Engineer: This site mixes greasy side chains with charged and polar ones along exposed strands, so a binder has to cover the former without stranding the latter away from water. The target is small nuclear ribonucleoprotein F and the binder is a nanobody, with both chains numbered sequentially.

Target: MSAGMPINPKPFLNGLTGKPVLVKLKWGQEYKGFLVSVDGYMNMQLANTEEVIEGSVTGNLGEVLIRCNNVLYIKGMEDDDEEGEMRD

Starting nanobody: QVQLVESGGGLVQAGGSLRLSCAASGRTDDILAMGWFRQAPGKEREFVAAIIWVTGNTYYADSVKGRFTISRDNAKNTVYLQMNSLKPEDTAVYYCAASSTDIIHIRVAESYNYWGQGTQVTVSS

How do they meet?

Analyst: Every structure and binding effect here comes from computer prediction, with nothing measured. The binder's CDR3 pairs backbone to backbone with target E63, L65 and R67, while CDR2 lies against target D39 and Q45.

Engineer: What does N57S do in CDR2?

Analyst: It is predicted to be harmless. Binder N57 hydrogen-bonds to target Q45, and the shorter serine hardly reaches it, so that bond seems dispensable here. The parent sequence keeps N57.

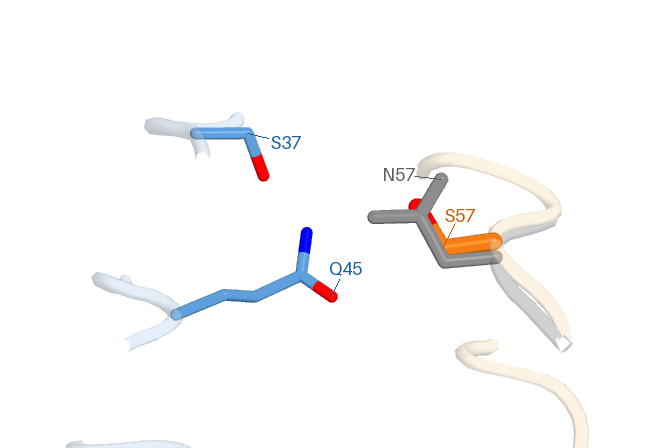
N57S near target S37 and Q45, with the old side chain gray, the new one orange and target residues blue. These views use one predicted model apiece and draw its polar contacts as dashes; the description keeps to bonds found in a majority of the models.

Engineer: And Y59F in CDR2 with T101K in CDR3?

Analyst: Predicted affinity is higher, and both enter the parent sequence. Without the hydroxyl, F59 trades a hydrogen bond to target Q45 for packing against it, and still rests on E63. K101 only grazes target R67, where threonine made a backbone hydrogen bond, and binder T55 loses its bond to Q45. These polar contacts appear expendable, though neither mutation can be credited alone.

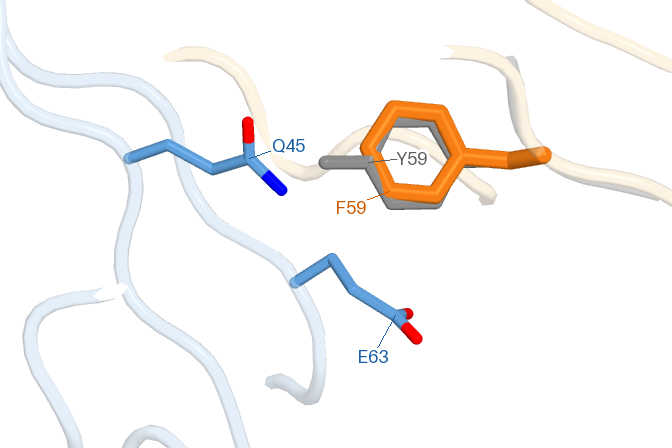
Y59F beside target Q45 and E63.

Engineer: What about N57D, plus I103N, I104P and I106L in CDR3?

Analyst: That is expected to be a far weaker binder, with no reliable placement on the target. In the parent, N57 bonds to target S37 and Q45, I103 lies against L25 and I66, and I104 and I106 pair with the backbone of L65 and E63. Proline has no amide hydrogen for strand pairing, and asparagine suits a greasy patch poorly. Either could contribute, as could the other mutations.

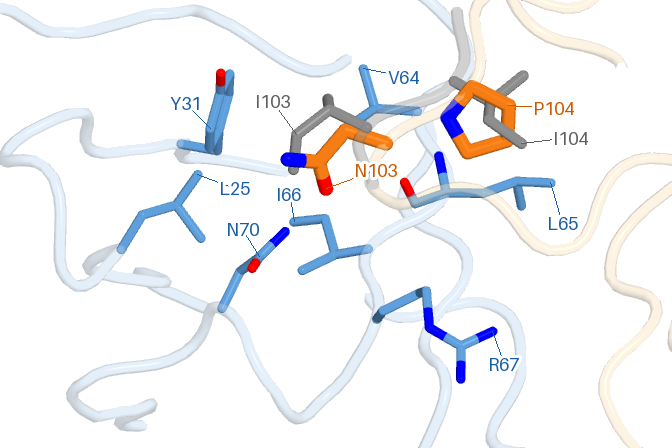
I103N and I104P with target L25, Y31, V64, L65, I66, R67 and N70.

Engineer: How do L32I in CDR1 and V54I in CDR2 fare?

Analyst: They are predicted to diminish binding. Residue 32 still touches target L65 and R67, and residue 54 still touches D39 and Y41, so the contacts don't explain the loss.

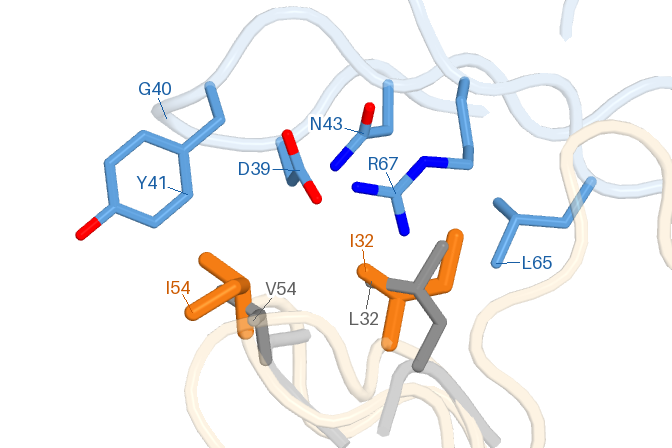
L32I and V54I near target D39, Y41, L65 and R67.

Engineer: Suppose F59Y comes with I104V?

Analyst: The pair is predicted to be harmful. Y59 regains its hydrogen bond to target Q45 in place of packing. V104 keeps the backbone pairing with target L65 but, being a carbon shorter, no longer packs against it. That lost hydrophobic cover may matter, although the tyrosine could share the blame.

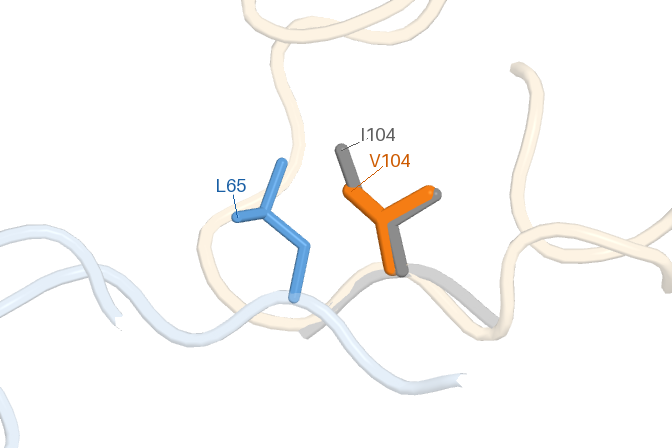
I104V beside target L65.

Engineer: What comes of L32A with I103L?

Analyst: Predicted affinity is lower. A32 touches target R67 but no longer reaches L65. L103 leaves target L25 for Y31 and V64 while keeping I66, and binder D102 stops packing on R67. Uncovering L65 is again a plausible cost, though the CDR3 changes cloud the picture.

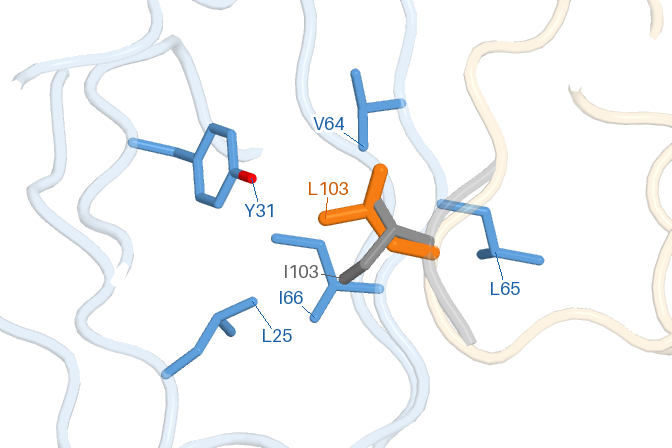
I103L among target L25, Y31, V64, L65 and I66.

Engineer: And T55M alone, in CDR2?

Analyst: It is predicted to boost binding and joins the parent sequence. Threonine packed only against target D39. Methionine also reaches S37, V38, N43, M44, Q45 and L65. Its long, flexible, nonpolar side chain probably fills space between these strand residues that threonine leaves open.

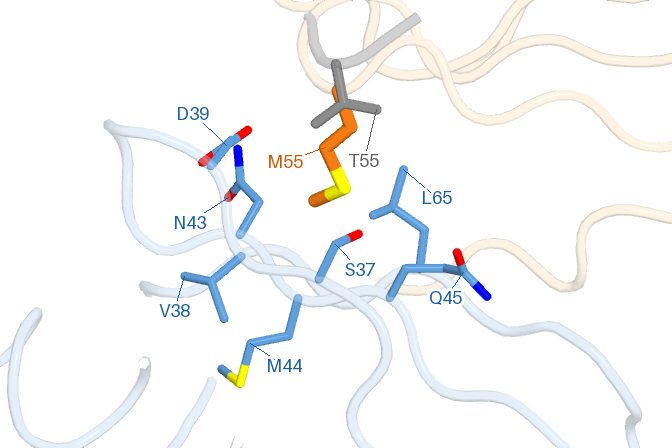
T55M with target S37, V38, D39, N43, M44, Q45 and L65.

Engineer: What happens with V54T and, in CDR3, D102G?

Analyst: This is expected to be a stronger binder, so both are carried forward. T54 gives up packing on target Y41 but offers D39 a hydrogen bond, a natural role for a hydroxyl beside a carboxylate. G102 loses aspartate's salt bridge to target R67 and its packing on R67 and N70, yet keeps the backbone pairing with R67 and bonds to N70 through its backbone. Binder M55 slips off Q45. The salt bridge looks unnecessary, but the gain could come from either mutation.

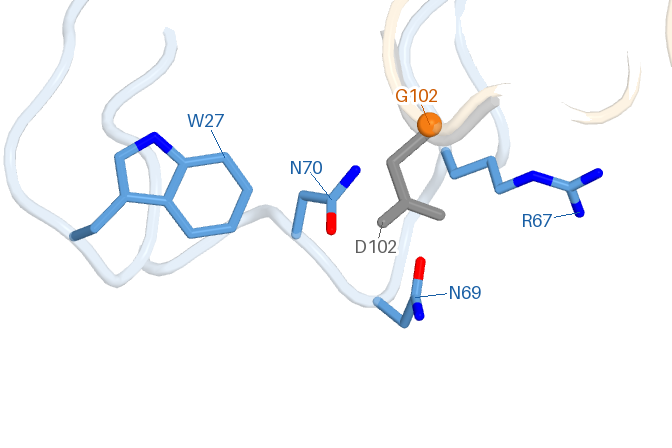
D102G near target W27, R67, N69 and N70.

Engineer: How about I52V and F59Y, both in CDR2?

Analyst: Together they are predicted to impair binding. The smaller V52 keeps target L65 but loses Q45, while Y59 packs on Q45 and E63 as phenylalanine did. Binder N57 loses its bond to Q45, and M55 regains contact there. The fit around that glutamine may be poorer overall.

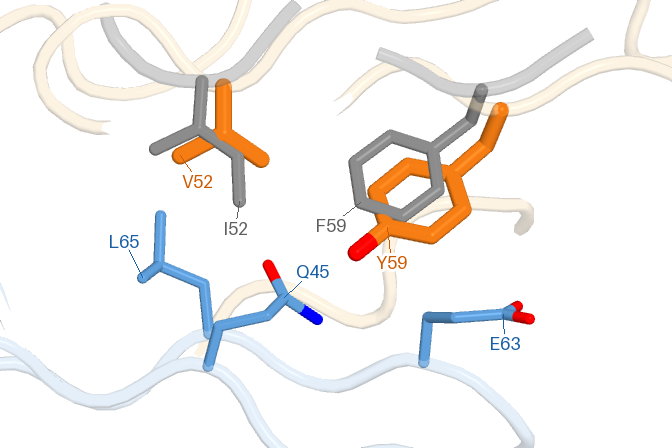
F59Y and I52V around target Q45, E63 and L65.

Engineer: And F59Y with E110R in CDR3?

Analyst: Predicted affinity is much lower. Y59 hydrogen-bonds to target Q45, which loses packing from binder residues 52 and 59 and gains it from M55. Residue 110 has no lasting target contact in either form. Reversing its charge might disturb the loop, but the contacts don't account for so large a drop.

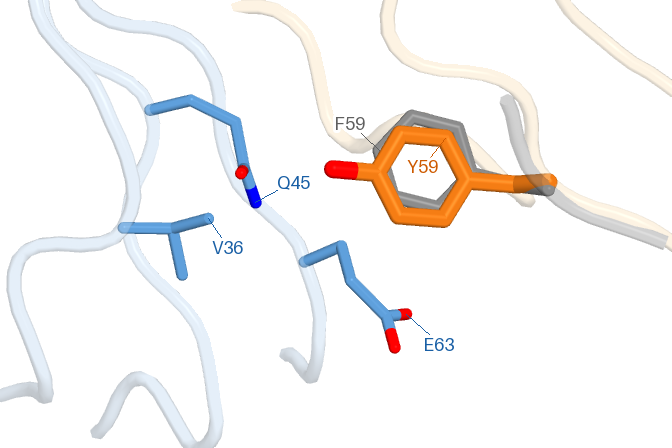
F59Y near target V36, Q45 and E63.

Engineer: What does I103V do by itself?

Analyst: It is predicted to leave binding about the same. Isoleucine touches target L25, Y31 and I66, whereas valine touches only Y31, so the longer reach seems to add little. The parent sequence is unchanged.

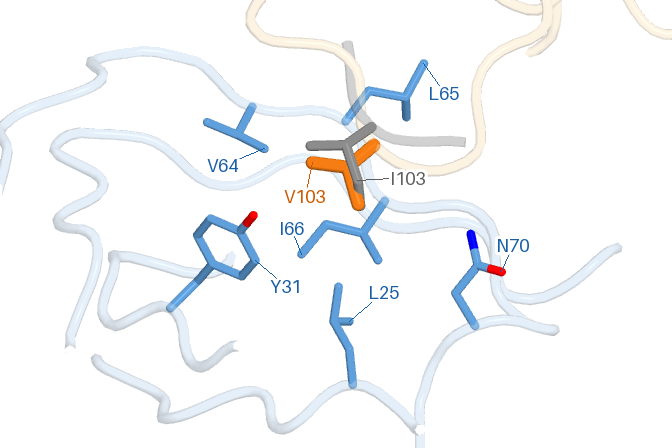
I103V with target L25, Y31, V64, L65, I66 and N70.

Engineer: What if M55N is paired with G102D?

Analyst: The result is expected to be a much weaker binder. N55 merely brushes target S37, giving up methionine's broad packing from there to L65. D102 restores the salt bridge to target R67, which does not rescue the pair. Since methionine helped on its own, its loss is the likelier cause.

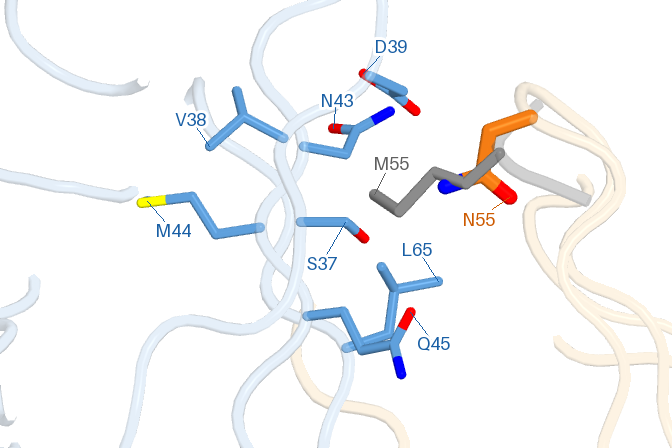
M55N with target S37, V38, D39, N43, M44, Q45 and L65.

Engineer: And T54S with K101P?

Analyst: They are predicted to be very harmful. S54 keeps threonine's hydrogen bond and packing with target D39. In this parent, K101 makes a backbone hydrogen bond to target R67, while P101 only packs against it. Proline's rigid ring may distort the loop just before the paired strand, which makes it the stronger suspect.

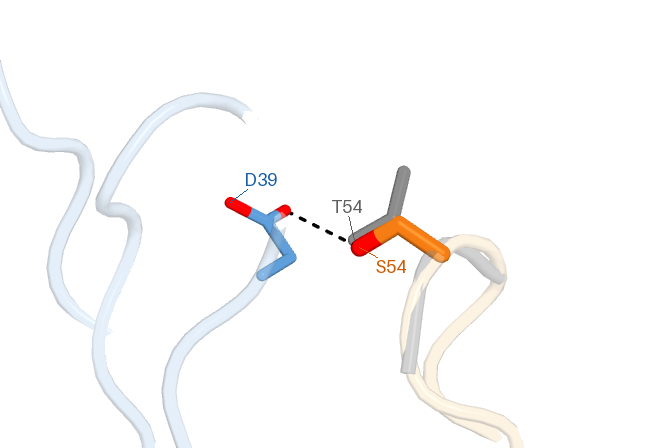
T54S beside target D39.

Engineer: What about S100Y and H105F in CDR3?

Analyst: Binding is predicted to diminish. Y100 keeps the backbone bond to target R67, and F105 sits on L61 and V64 as histidine did. The larger rings find no new partners, and the contacts offer no clear cause.

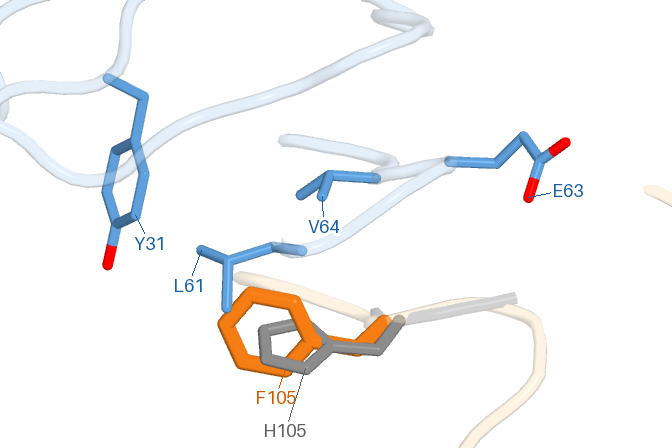
H105F near target Y31, L61, E63 and V64.

Engineer: How do T54S, S100D, I103V and H105V fare together?

Analyst: They are predicted to improve binding, and all enter the parent sequence. S54 holds target D39, and D100 keeps the backbone bond to R67. V103 retains only Y31, V105 keeps L61 but loses V64, and binder M55 leaves L65. Shrinking contacts don't explain a gain. Aspartate might complement R67's charge, though no salt bridge appears, and valines may favor the strand shape. I103V was neutral alone, and the others are never isolated.

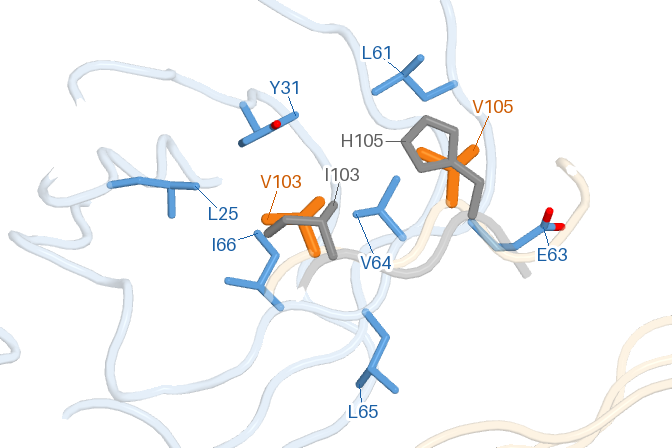
I103V and H105V with target L25, Y31, L61, E63, V64, L65 and I66.

Engineer: And F59Y with V105R?

Analyst: That is predicted to impair binding severely. Y59 adds a hydrogen bond to target Q45, where M55 gains packing and I52 loses it. R105 still touches target L61, but a charged side chain may suit that leucine poorly. Every return to tyrosine accompanies a predicted loss, always alongside another mutation, so its own cost remains uncertain.

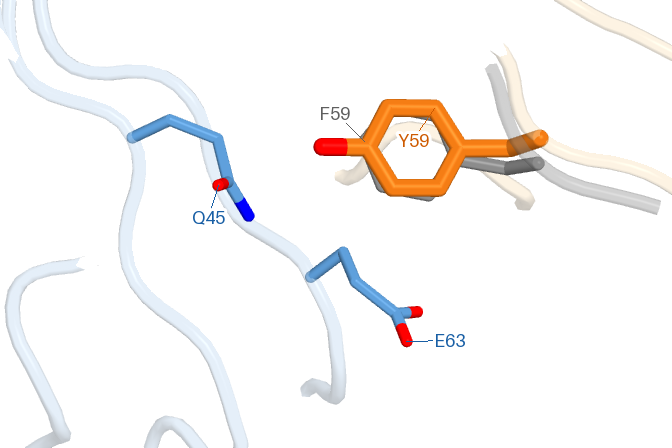
F59Y beside target Q45 and E63.

Engineer: Which design comes out best overall?

Analyst: The current parent sequence, which differs from the start by T54S, T55M, Y59F, S100D, T101K, D102G, I103V and H105V. It is expected to be a far stronger binder, and its interface is modelled with confidence.

Final nanobody: QVQLVESGGGLVQAGGSLRLSCAASGRTDDILAMGWFRQAPGKEREFVAAIIWSMGNTFYADSVKGRFTISRDNAKNTVYLQMNSLKPEDTAVYYCAASDKGVIVIRVAESYNYWGQGTQVTVSS

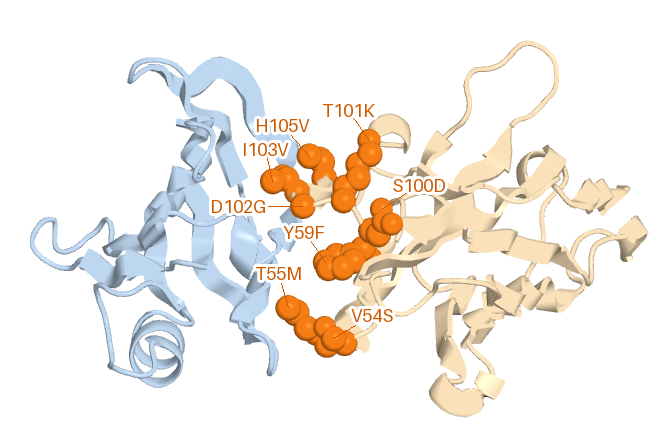
The final complex, with the target pale blue, the binder pale orange and side chains that differ from the start as orange spheres.

Engineer: So what does this target want from a binder?

Analyst: The predictions favor a CDR3 strand whose residues 102, 104 and 106 pair with the backbone of target R67, L65 and E63, with binder R107 forming a salt bridge to E63. Glycine suffices at 102, and valine at 103 and 105. In CDR2, the clearest preference is methionine at 55, spread over target S37 to D39, N43 and M44. The best designs also have a small hydroxyl side chain at 54 for target D39, and phenylalanine at 59 against Q45 and E63.

On the evidence of combined mutations, the predictions favor keeping binder L32, I52 and I104 full-sized around target L65. They argue against proline at 101 or 104, asparagine at 55, and arginine at 105 or 110, and suggest that an extra hydrogen bond or salt bridge is a poor trade for close packing.